User: The target is a Pasteurellaceae phage-associated protein of the BcepMu gp16 family, possibly one domain of it: MYSTVKHIVPQGEKRNMTNTVKTANQIKLEFHQQGKTISSWAKENGYSRTDVSRVINGLAKGQRGKTLEIAVKLGMVIL

The starting nanobody is: QVQLQESGGGLVEAGGSLRLSCLGSGLMSRIYAMGWFRQAPGKEREFVASIIIRDGFTNYADSVKGRFTISRDNAKNTVYLQMSSLKPEDTAVYYCAGLLSPYSYVWGQGTQVTVSS

Predicted complex (target, then binder):
Amino acid sequence: MYSTVKHIVPQGEKRNMTNTVKTANQIKLEFHQQGKTISSWAKENGYSRTDVSRVINGLAKGQRGKTLEIAVKLGMVIL
Amino acid sequence: QVQLQESGGGLVEAGGSLRLSCLGSGLMSRIYAMGWFRQAPGKEREFVASIIIRDGFTNYADSVKGRFTISRDNAKNTVYLQMSSLKPEDTAVYYCAGLLSPYSYVWGQGTQVTVSS
Repeated sequence: MYSTVKHIVPQGEKRNMTNTVKTANQIKLEFHQQGKTISSWAKENGYSRTDVSRVINGLAKGQRGKTLEIAVKLGMVIL
Repeated sequence: QVQLQESGGGLVEAGGSLRLSCLGSGLMSRIYAMGWFRQAPGKEREFVASIIIRDGFTNYADSVKGRFTISRDNAKNTVYLQMSSLKPEDTAVYYCAGLLSPYSYVWGQGTQVTVSS
């Protein structure tokens, strides 16, 4: 089983650095390996299933507030 | 506008400890997560640790797990990095970062940590 190491300088206020973020497929694979669903993960972390699903599937137009938190926790945004 | 100021860096012997502080000022309600990166001479800046401001969720680079602890005091707009069991490989400039949006960050100026053998 591989692990993901986040070694980046964030874009937007940046330097030439390497980015590493997880894809939707990597997140889904990790959920399967951990025996989790979107619903169970959302409940454990205090989020709505809808918000978590939208972040995973790239539909989070308002990626701020809780949806930004979700992205950070899932490893889809570095920090 | 947000400004970040690191402090607490210095020279320490291997096996020792240091505590870094990152004080934020300005529109701190715009910061969703804060964390630490480090950059050694001749190397790329790398992630160390992060904390989500609202609920305290933390993440660590594998190289520091079990030795470093990130924490926050939201009342003081401050994030801390407690570093223990320091190794010469931890020598770097440590930068505080604050996440404003997926692609927008604010950075501090950095504080030097030097671990001697």

Where do they meet?

Reply: All structures and binding effects here are model predictions, with no experiment behind them. Numbering is sequential along each chain, not by an antibody scheme.

Nanobody Tyr32 and CDR3 gather around target Leu68 and the preceding loop. CDR2 faces a helix, where nanobody Arg54 and Asp55 form salt bridges with target Glu69 and Lys73. Nanobody Phe37, Phe47, Ser50 and Tyr105 hold the target's tail, Ile78 and Leu79.

User: What about arginine in place of Leu100 and valine in place of Pro102 in the nanobody? The leucine grazes target Leu68; the proline rests against target Gln63 and Leu68.

Reply: Predicted affinity is higher, making this the current lead. The pose shifts, Val102 meets target Gln63 and Val77, and nanobody Leu99 reaches target Leu79. Arg100 stays peripheral. Removing proline may let CDR3 settle differently, but neither mutation is isolated.

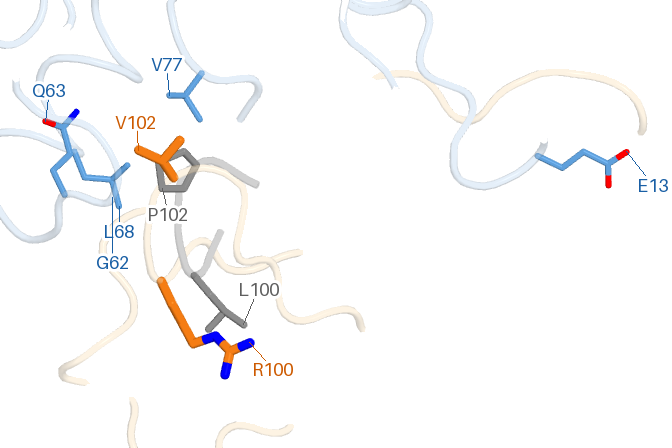
Arg100 and Val102 (orange) replace leucine and proline (gray), with target Gln63, Leu68 and Val77 in blue. Dashes in these pictures mark polar contacts in a single prediction; the text counts only contacts that most of the models share.

User: And aspartate in place of Phe57, with glutamine in place of Ser101? The ring lies against target Lys73; the serine skims target Gly62, Gln63 and Leu68.

Reply: This candidate ranks far lower. Asp57 forms a salt bridge with target Lys73 and Gln101 makes little contact, while nanobody Ser50 loses its hydrogen bond to the target's tail. The added charge pair apparently cannot offset the losses.

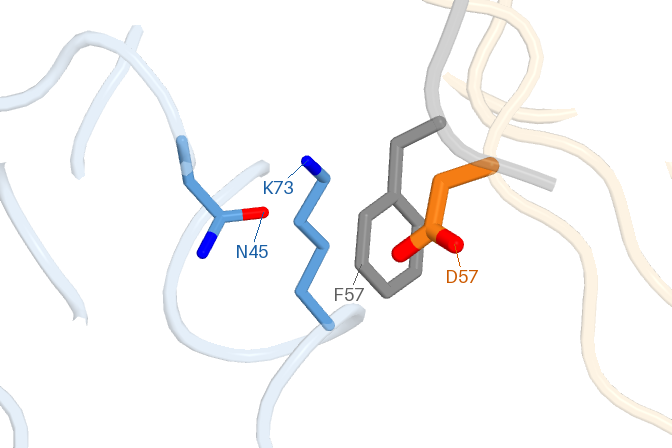
Aspartate replaces Phe57, with target Asn45 and Lys73.

User: What about asparagine in place of Tyr103, a CDR3 residue without lasting target contact?

Reply: It comes out ahead in the prediction and is kept. Asn103 has no stable partner either; the pose shifts and nanobody Val102 leaves target Val77. The contacts do not explain the gain.

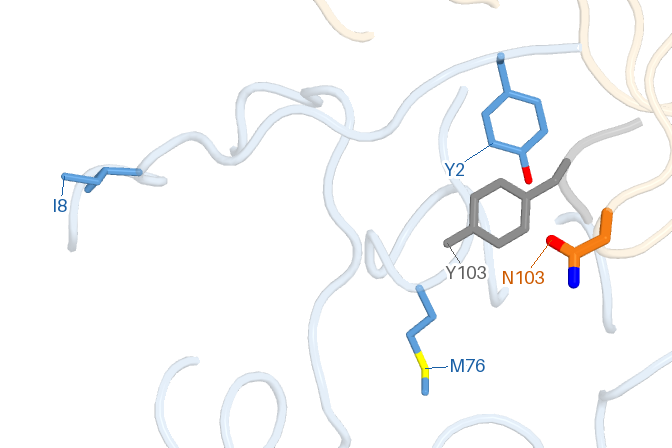
Asparagine replaces Tyr103, with target Tyr2, Ile8 and Met76.

User: Tryptophan in place of Tyr32, and isoleucine in place of Phe57? The tyrosine covers target Arg64, Gly65 and Leu68; the phenylalanine meets target Lys73.

Reply: This is expected to be a much weaker binder, and it has no reliable placement. Tryptophan may crowd the target loop, or isoleucine may cover the lysine poorly.

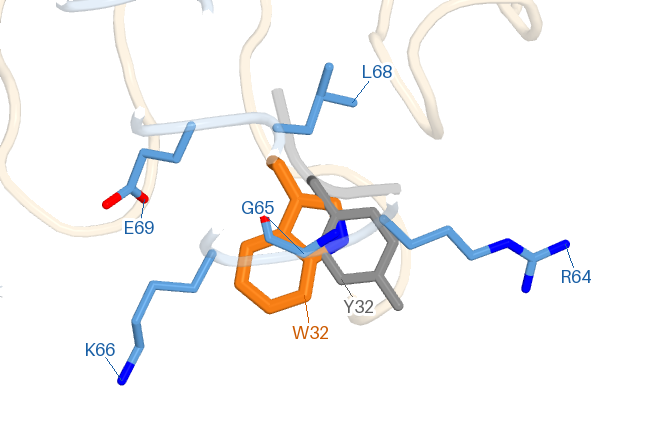
Tryptophan replaces Tyr32, with target Arg64, Gly65 and Leu68.

User: How about glutamate in place of Gly35 and arginine in place of Asn103? Only the glycine touches the target, lightly, at Leu79.

Reply: Predicted affinity is far lower, and the binding arrangement is uncertain. A charge beside the target's hydrophobic tail could be costly, though arginine may contribute.

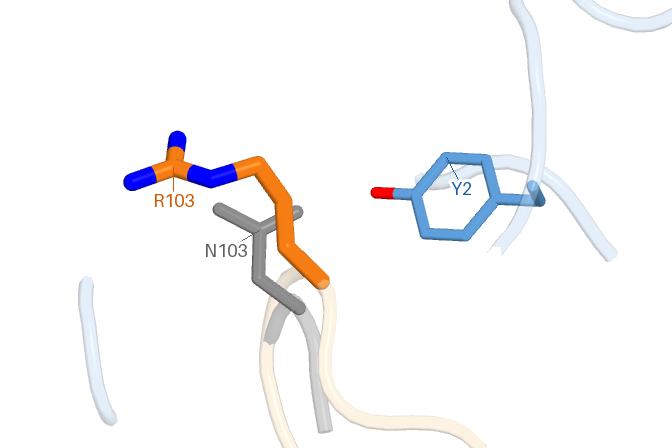
Arginine replaces Asn103, overlaid on the earlier pose, with target Tyr2.

User: Methionine in place of Ala33, which brushes target Leu79 from CDR1?

Reply: The candidate falls far behind in the prediction. Met33 reaches target Val72 and Leu79, but the pose moves: nanobody Phe37 leaves target Ile78, and nanobody Ser50 loses its bond to the tail. The extra bulk seems to displace the tail.

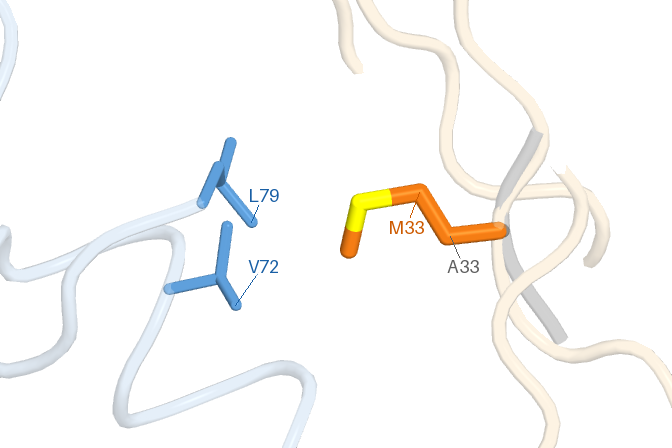
Methionine replaces Ala33, the old binder overlaid on the new pose, with target Val72 and Leu79.

User: What about asparagine in place of Arg54 and tryptophan in place of Val102? The arginine pairs with target Glu69, near target Lys66 and Lys73; the valine now touches target Lys61.

Reply: This is a poorer predicted binder. In a shifted pose, Trp102 spreads across target Ala60, Lys61, Ala71, Met76 and Val77, while Asn54 hydrogen-bonds to target Glu69. Losing the salt bridge may outweigh the added packing.

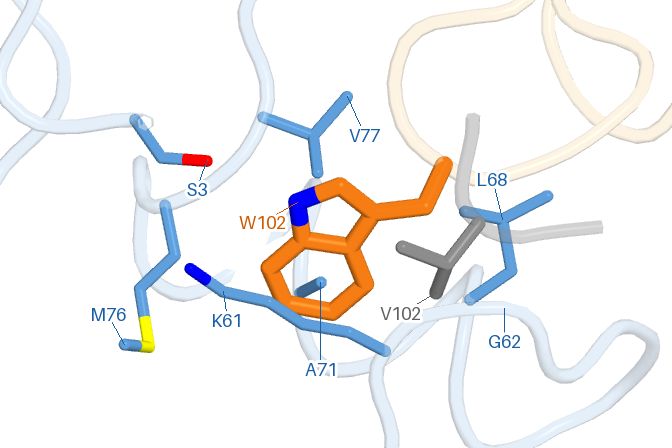
Tryptophan replaces Val102, with target Lys61, Ala71, Met76 and Val77.

User: And leucine in place of Gly35, at the edge of target Leu79?

Reply: It ranks far lower. Leu35 finds no lasting contact, the pose shifts, and nanobody Phe37 and Ser50 lose contacts with the tail. As with glutamate, there may simply be no room for a side chain.

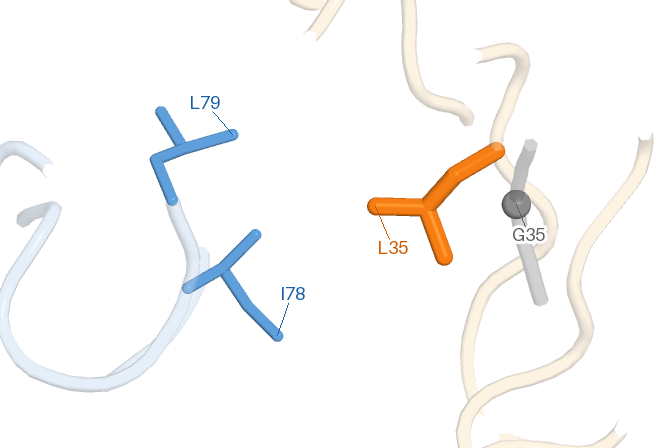
Leucine replaces Gly35, with target Ile78 and Leu79.

User: Tryptophan in place of Phe57, and alanine in place of Ser101? The old residues lean on target Lys73 and Arg64, respectively.

Reply: This is expected to be a stronger binder, and both mutations join the current lead. Trp57 stays on target Lys73, and Ala101 meets target Gly62. Nanobody Val102 gains a backbone hydrogen bond with that glycine and contacts with target Ala60 and Gln63. Either a broader ring or a closer loop fit could account for it.

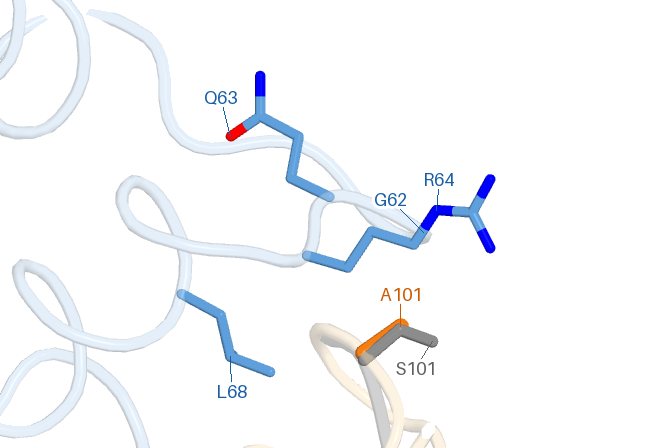
Alanine replaces Ser101, with target Gly62, Gln63 and Arg64.

User: What about tyrosine in place of Trp57, against target Lys73?

Reply: Predicted affinity is lower. Tyrosine keeps that contact, but the pose shifts, bringing nanobody Arg54 near the lysine's like charge. Tryptophan's larger face probably supports the lysine's hydrocarbon chain better.

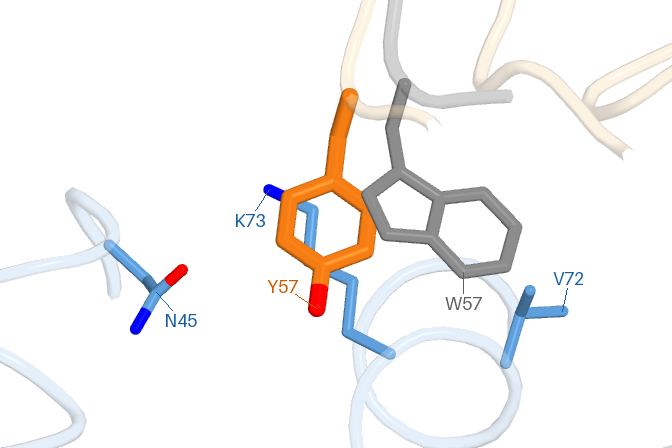
Tyrosine replaces Trp57, with target Val72 and Lys73.

User: Tyrosine in place of Ile52, with aspartate in place of Arg100? The isoleucine sits on target Glu69 and Val72; the arginine grazes target Arg64 and Leu68.

Reply: The pair makes a much poorer predicted binder, with no dependable pose. Tyrosine may be too large against the helix, although the charge reversal could also matter.

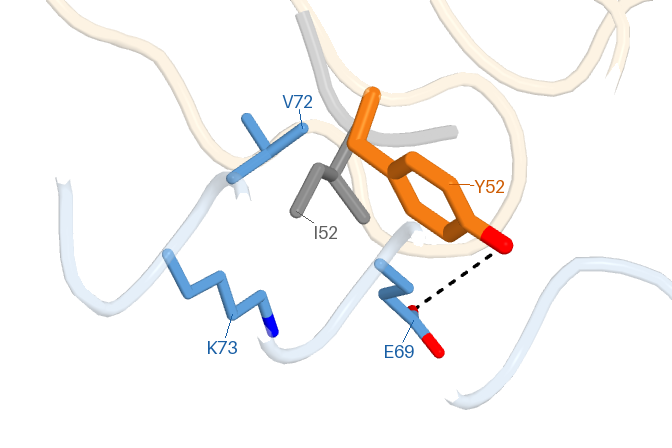
Tyrosine replaces Ile52, with target Glu69, Val72 and Lys73.

User: How about threonine in place of Leu99, which nestles among target Leu68, Val77 and Leu79?

Reply: It comes out far behind in the prediction. Of those partners, Thr99 keeps only Leu79. The pose shifts, and nanobody Ala101 and Val102 lose contacts with the target loop. A short, polar side chain probably cannot span this hydrophobic patch.

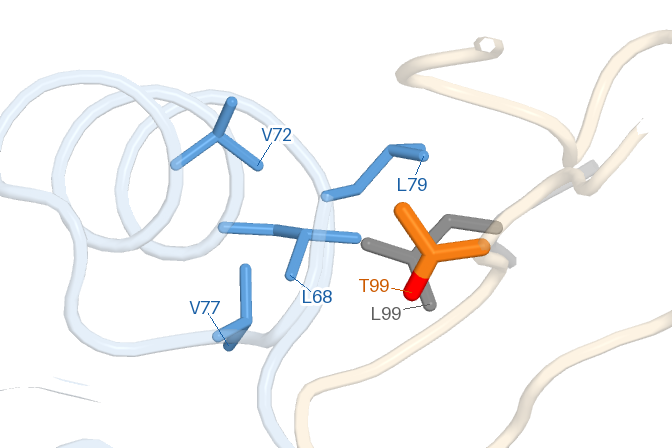
Threonine replaces Leu99, with target Leu68, Val77 and Leu79.

User: Glutamate in place of Arg30, which sits near the like-charged target Arg64?

Reply: Predicted affinity is about unchanged, so the current lead stays. Glu30 finds no steady partner, and a pose shift brings nanobody Arg100 near target Arg64, with a backbone hydrogen bond. One repulsion may replace another.

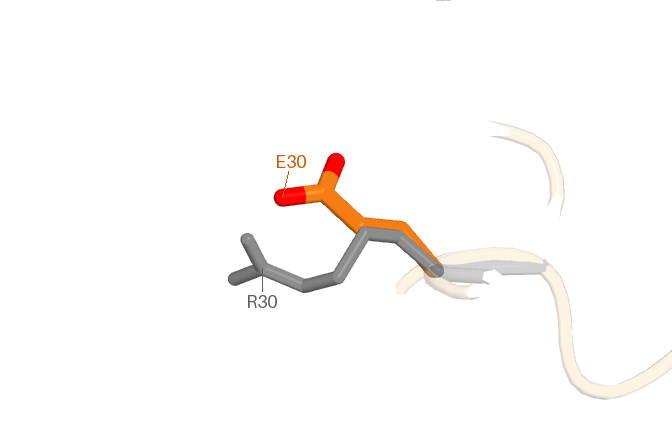
Glutamate replaces Arg30, the old binder overlaid on the new pose.

User: And tyrosine in place of Asp55, with glycine in place of Asn103? The aspartate pairs with target Lys73; the asparagine now touches target Lys61.

Reply: This candidate ranks far lower and cannot be placed with confidence. A lost salt bridge, added bulk or a floppier CDR3 could each contribute.

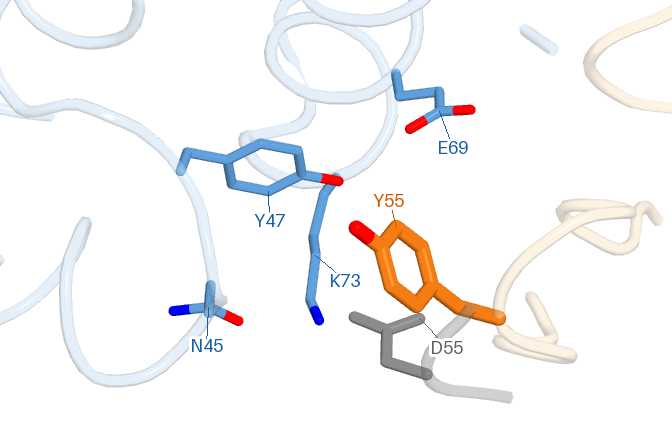
Tyrosine replaces Asp55, with target Tyr47, Glu69 and Lys73.

User: Aspartate in place of Asn59, and leucine in place of Val102? The asparagine skims target Leu79. The valine fits against target Leu59 through Lys61, Gln63, Leu68 and Val77, with backbone bonds to target Gly62 and Gln63.

Reply: A weaker binder is expected. The pose shifts, and Leu102 packs only against target Lys61, Gly62 and Val77, keeping just the Gln63 bond. Asp59 has no stable contact, and nanobody Phe47 and Ser50 lose interactions with the tail. Leucine may fit less neatly, but the two effects cannot be separated.

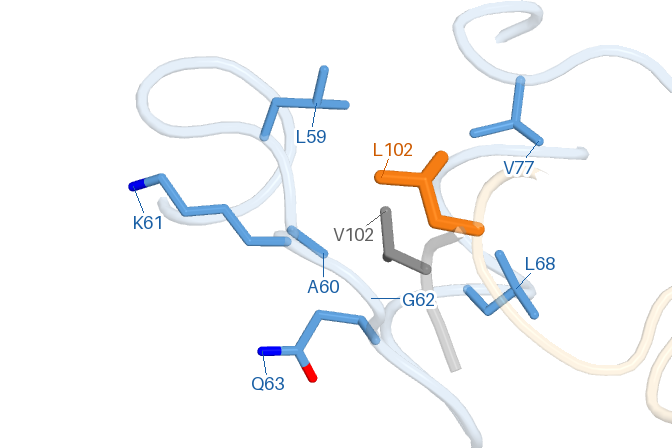
Leucine replaces Val102, with target Leu59 through Gln63, Leu68 and Val77.

User: What about asparagine in place of Tyr32 and valine in place of Tyr105? The former tyrosine covers target Arg64, Gly65 and Leu68; the latter hydrogen-bonds to target Ile78's backbone.

Reply: It ranks lower. In a shifted pose, Asn32 retains only target Leu68, and Val105 touches target Ile78 without the bond. Both replacements probably lack tyrosine's reach.

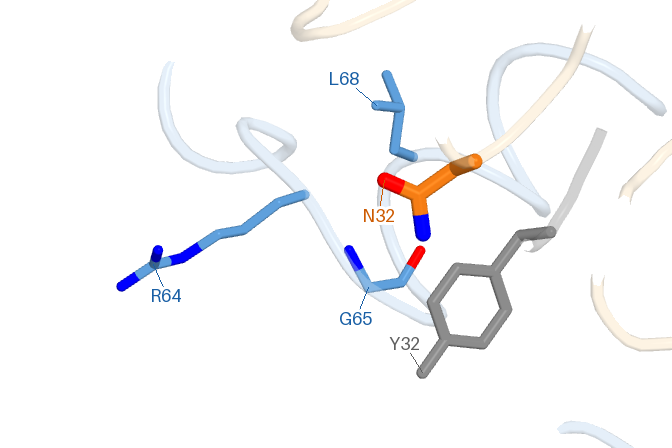
Asparagine replaces Tyr32, with target Arg64, Gly65 and Leu68.

User: Serine in place of Asp55, which pairs with target Lys73 near target Glu69?

Reply: Predicted affinity is lower. Ser55 makes no lasting contact, suggesting the salt bridge is worth more than relief from the nearby negative charge.

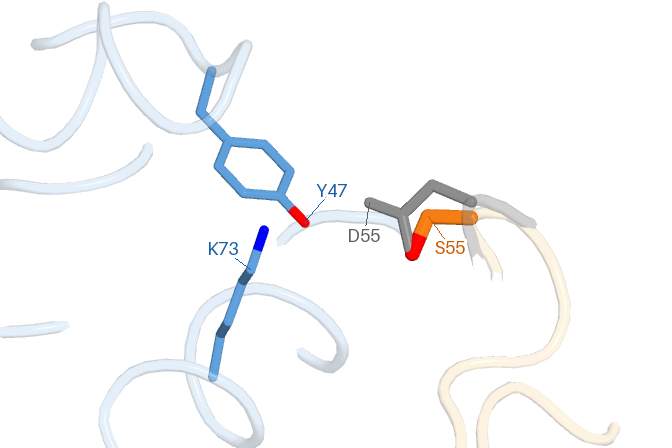
Serine replaces Asp55, with target Tyr47 and Lys73.

User: Which design is best overall, and what does this target want?

Reply: The current lead, carrying Trp57, Arg100, Ala101, Val102 and Asn103, ranks far higher than the start and has a confidently predicted interface: QVQLQESGGGLVEAGGSLRLSCLGSGLMSRIYAMGWFRQAPGKEREFVASIIIRDGWTNYADSVKGRFTISRDNAKNTVYLQMSSLKPEDTAVYYCAGLRAVNSYVWGQGTQVTVSS

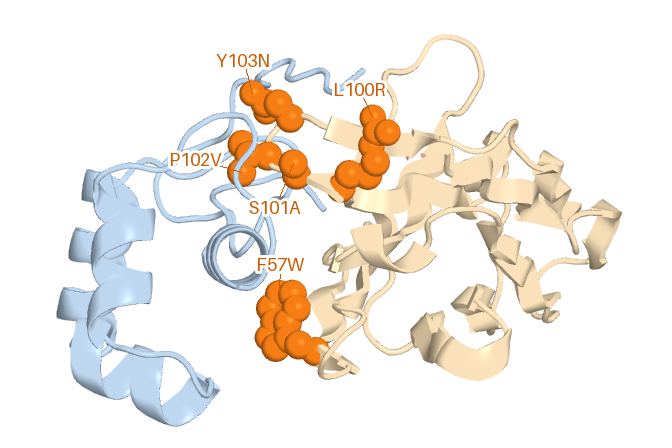
The final complex, with target pale blue, nanobody pale orange and mutated side chains as orange spheres.

The predictions favor hydrophobic Leu99 against target Leu68, Val77 and Leu79, and Asp55 and a broad aromatic Trp57 at target Lys73. They favor small residues at nanobody positions 33 and 35, apparently leaving room for the target's tail to meet nanobody Phe37, Phe47 and Ser50.

Less firmly, because the evidence comes from paired mutations, they favor compact Ala101 and Val102 along the target loop, Ile52 against its helix, Arg54 opposite target Glu69, and tyrosines at nanobody positions 32 and 105. They disfavor crowding the tail, making nanobody position 99 short and polar, and giving up the existing salt bridges.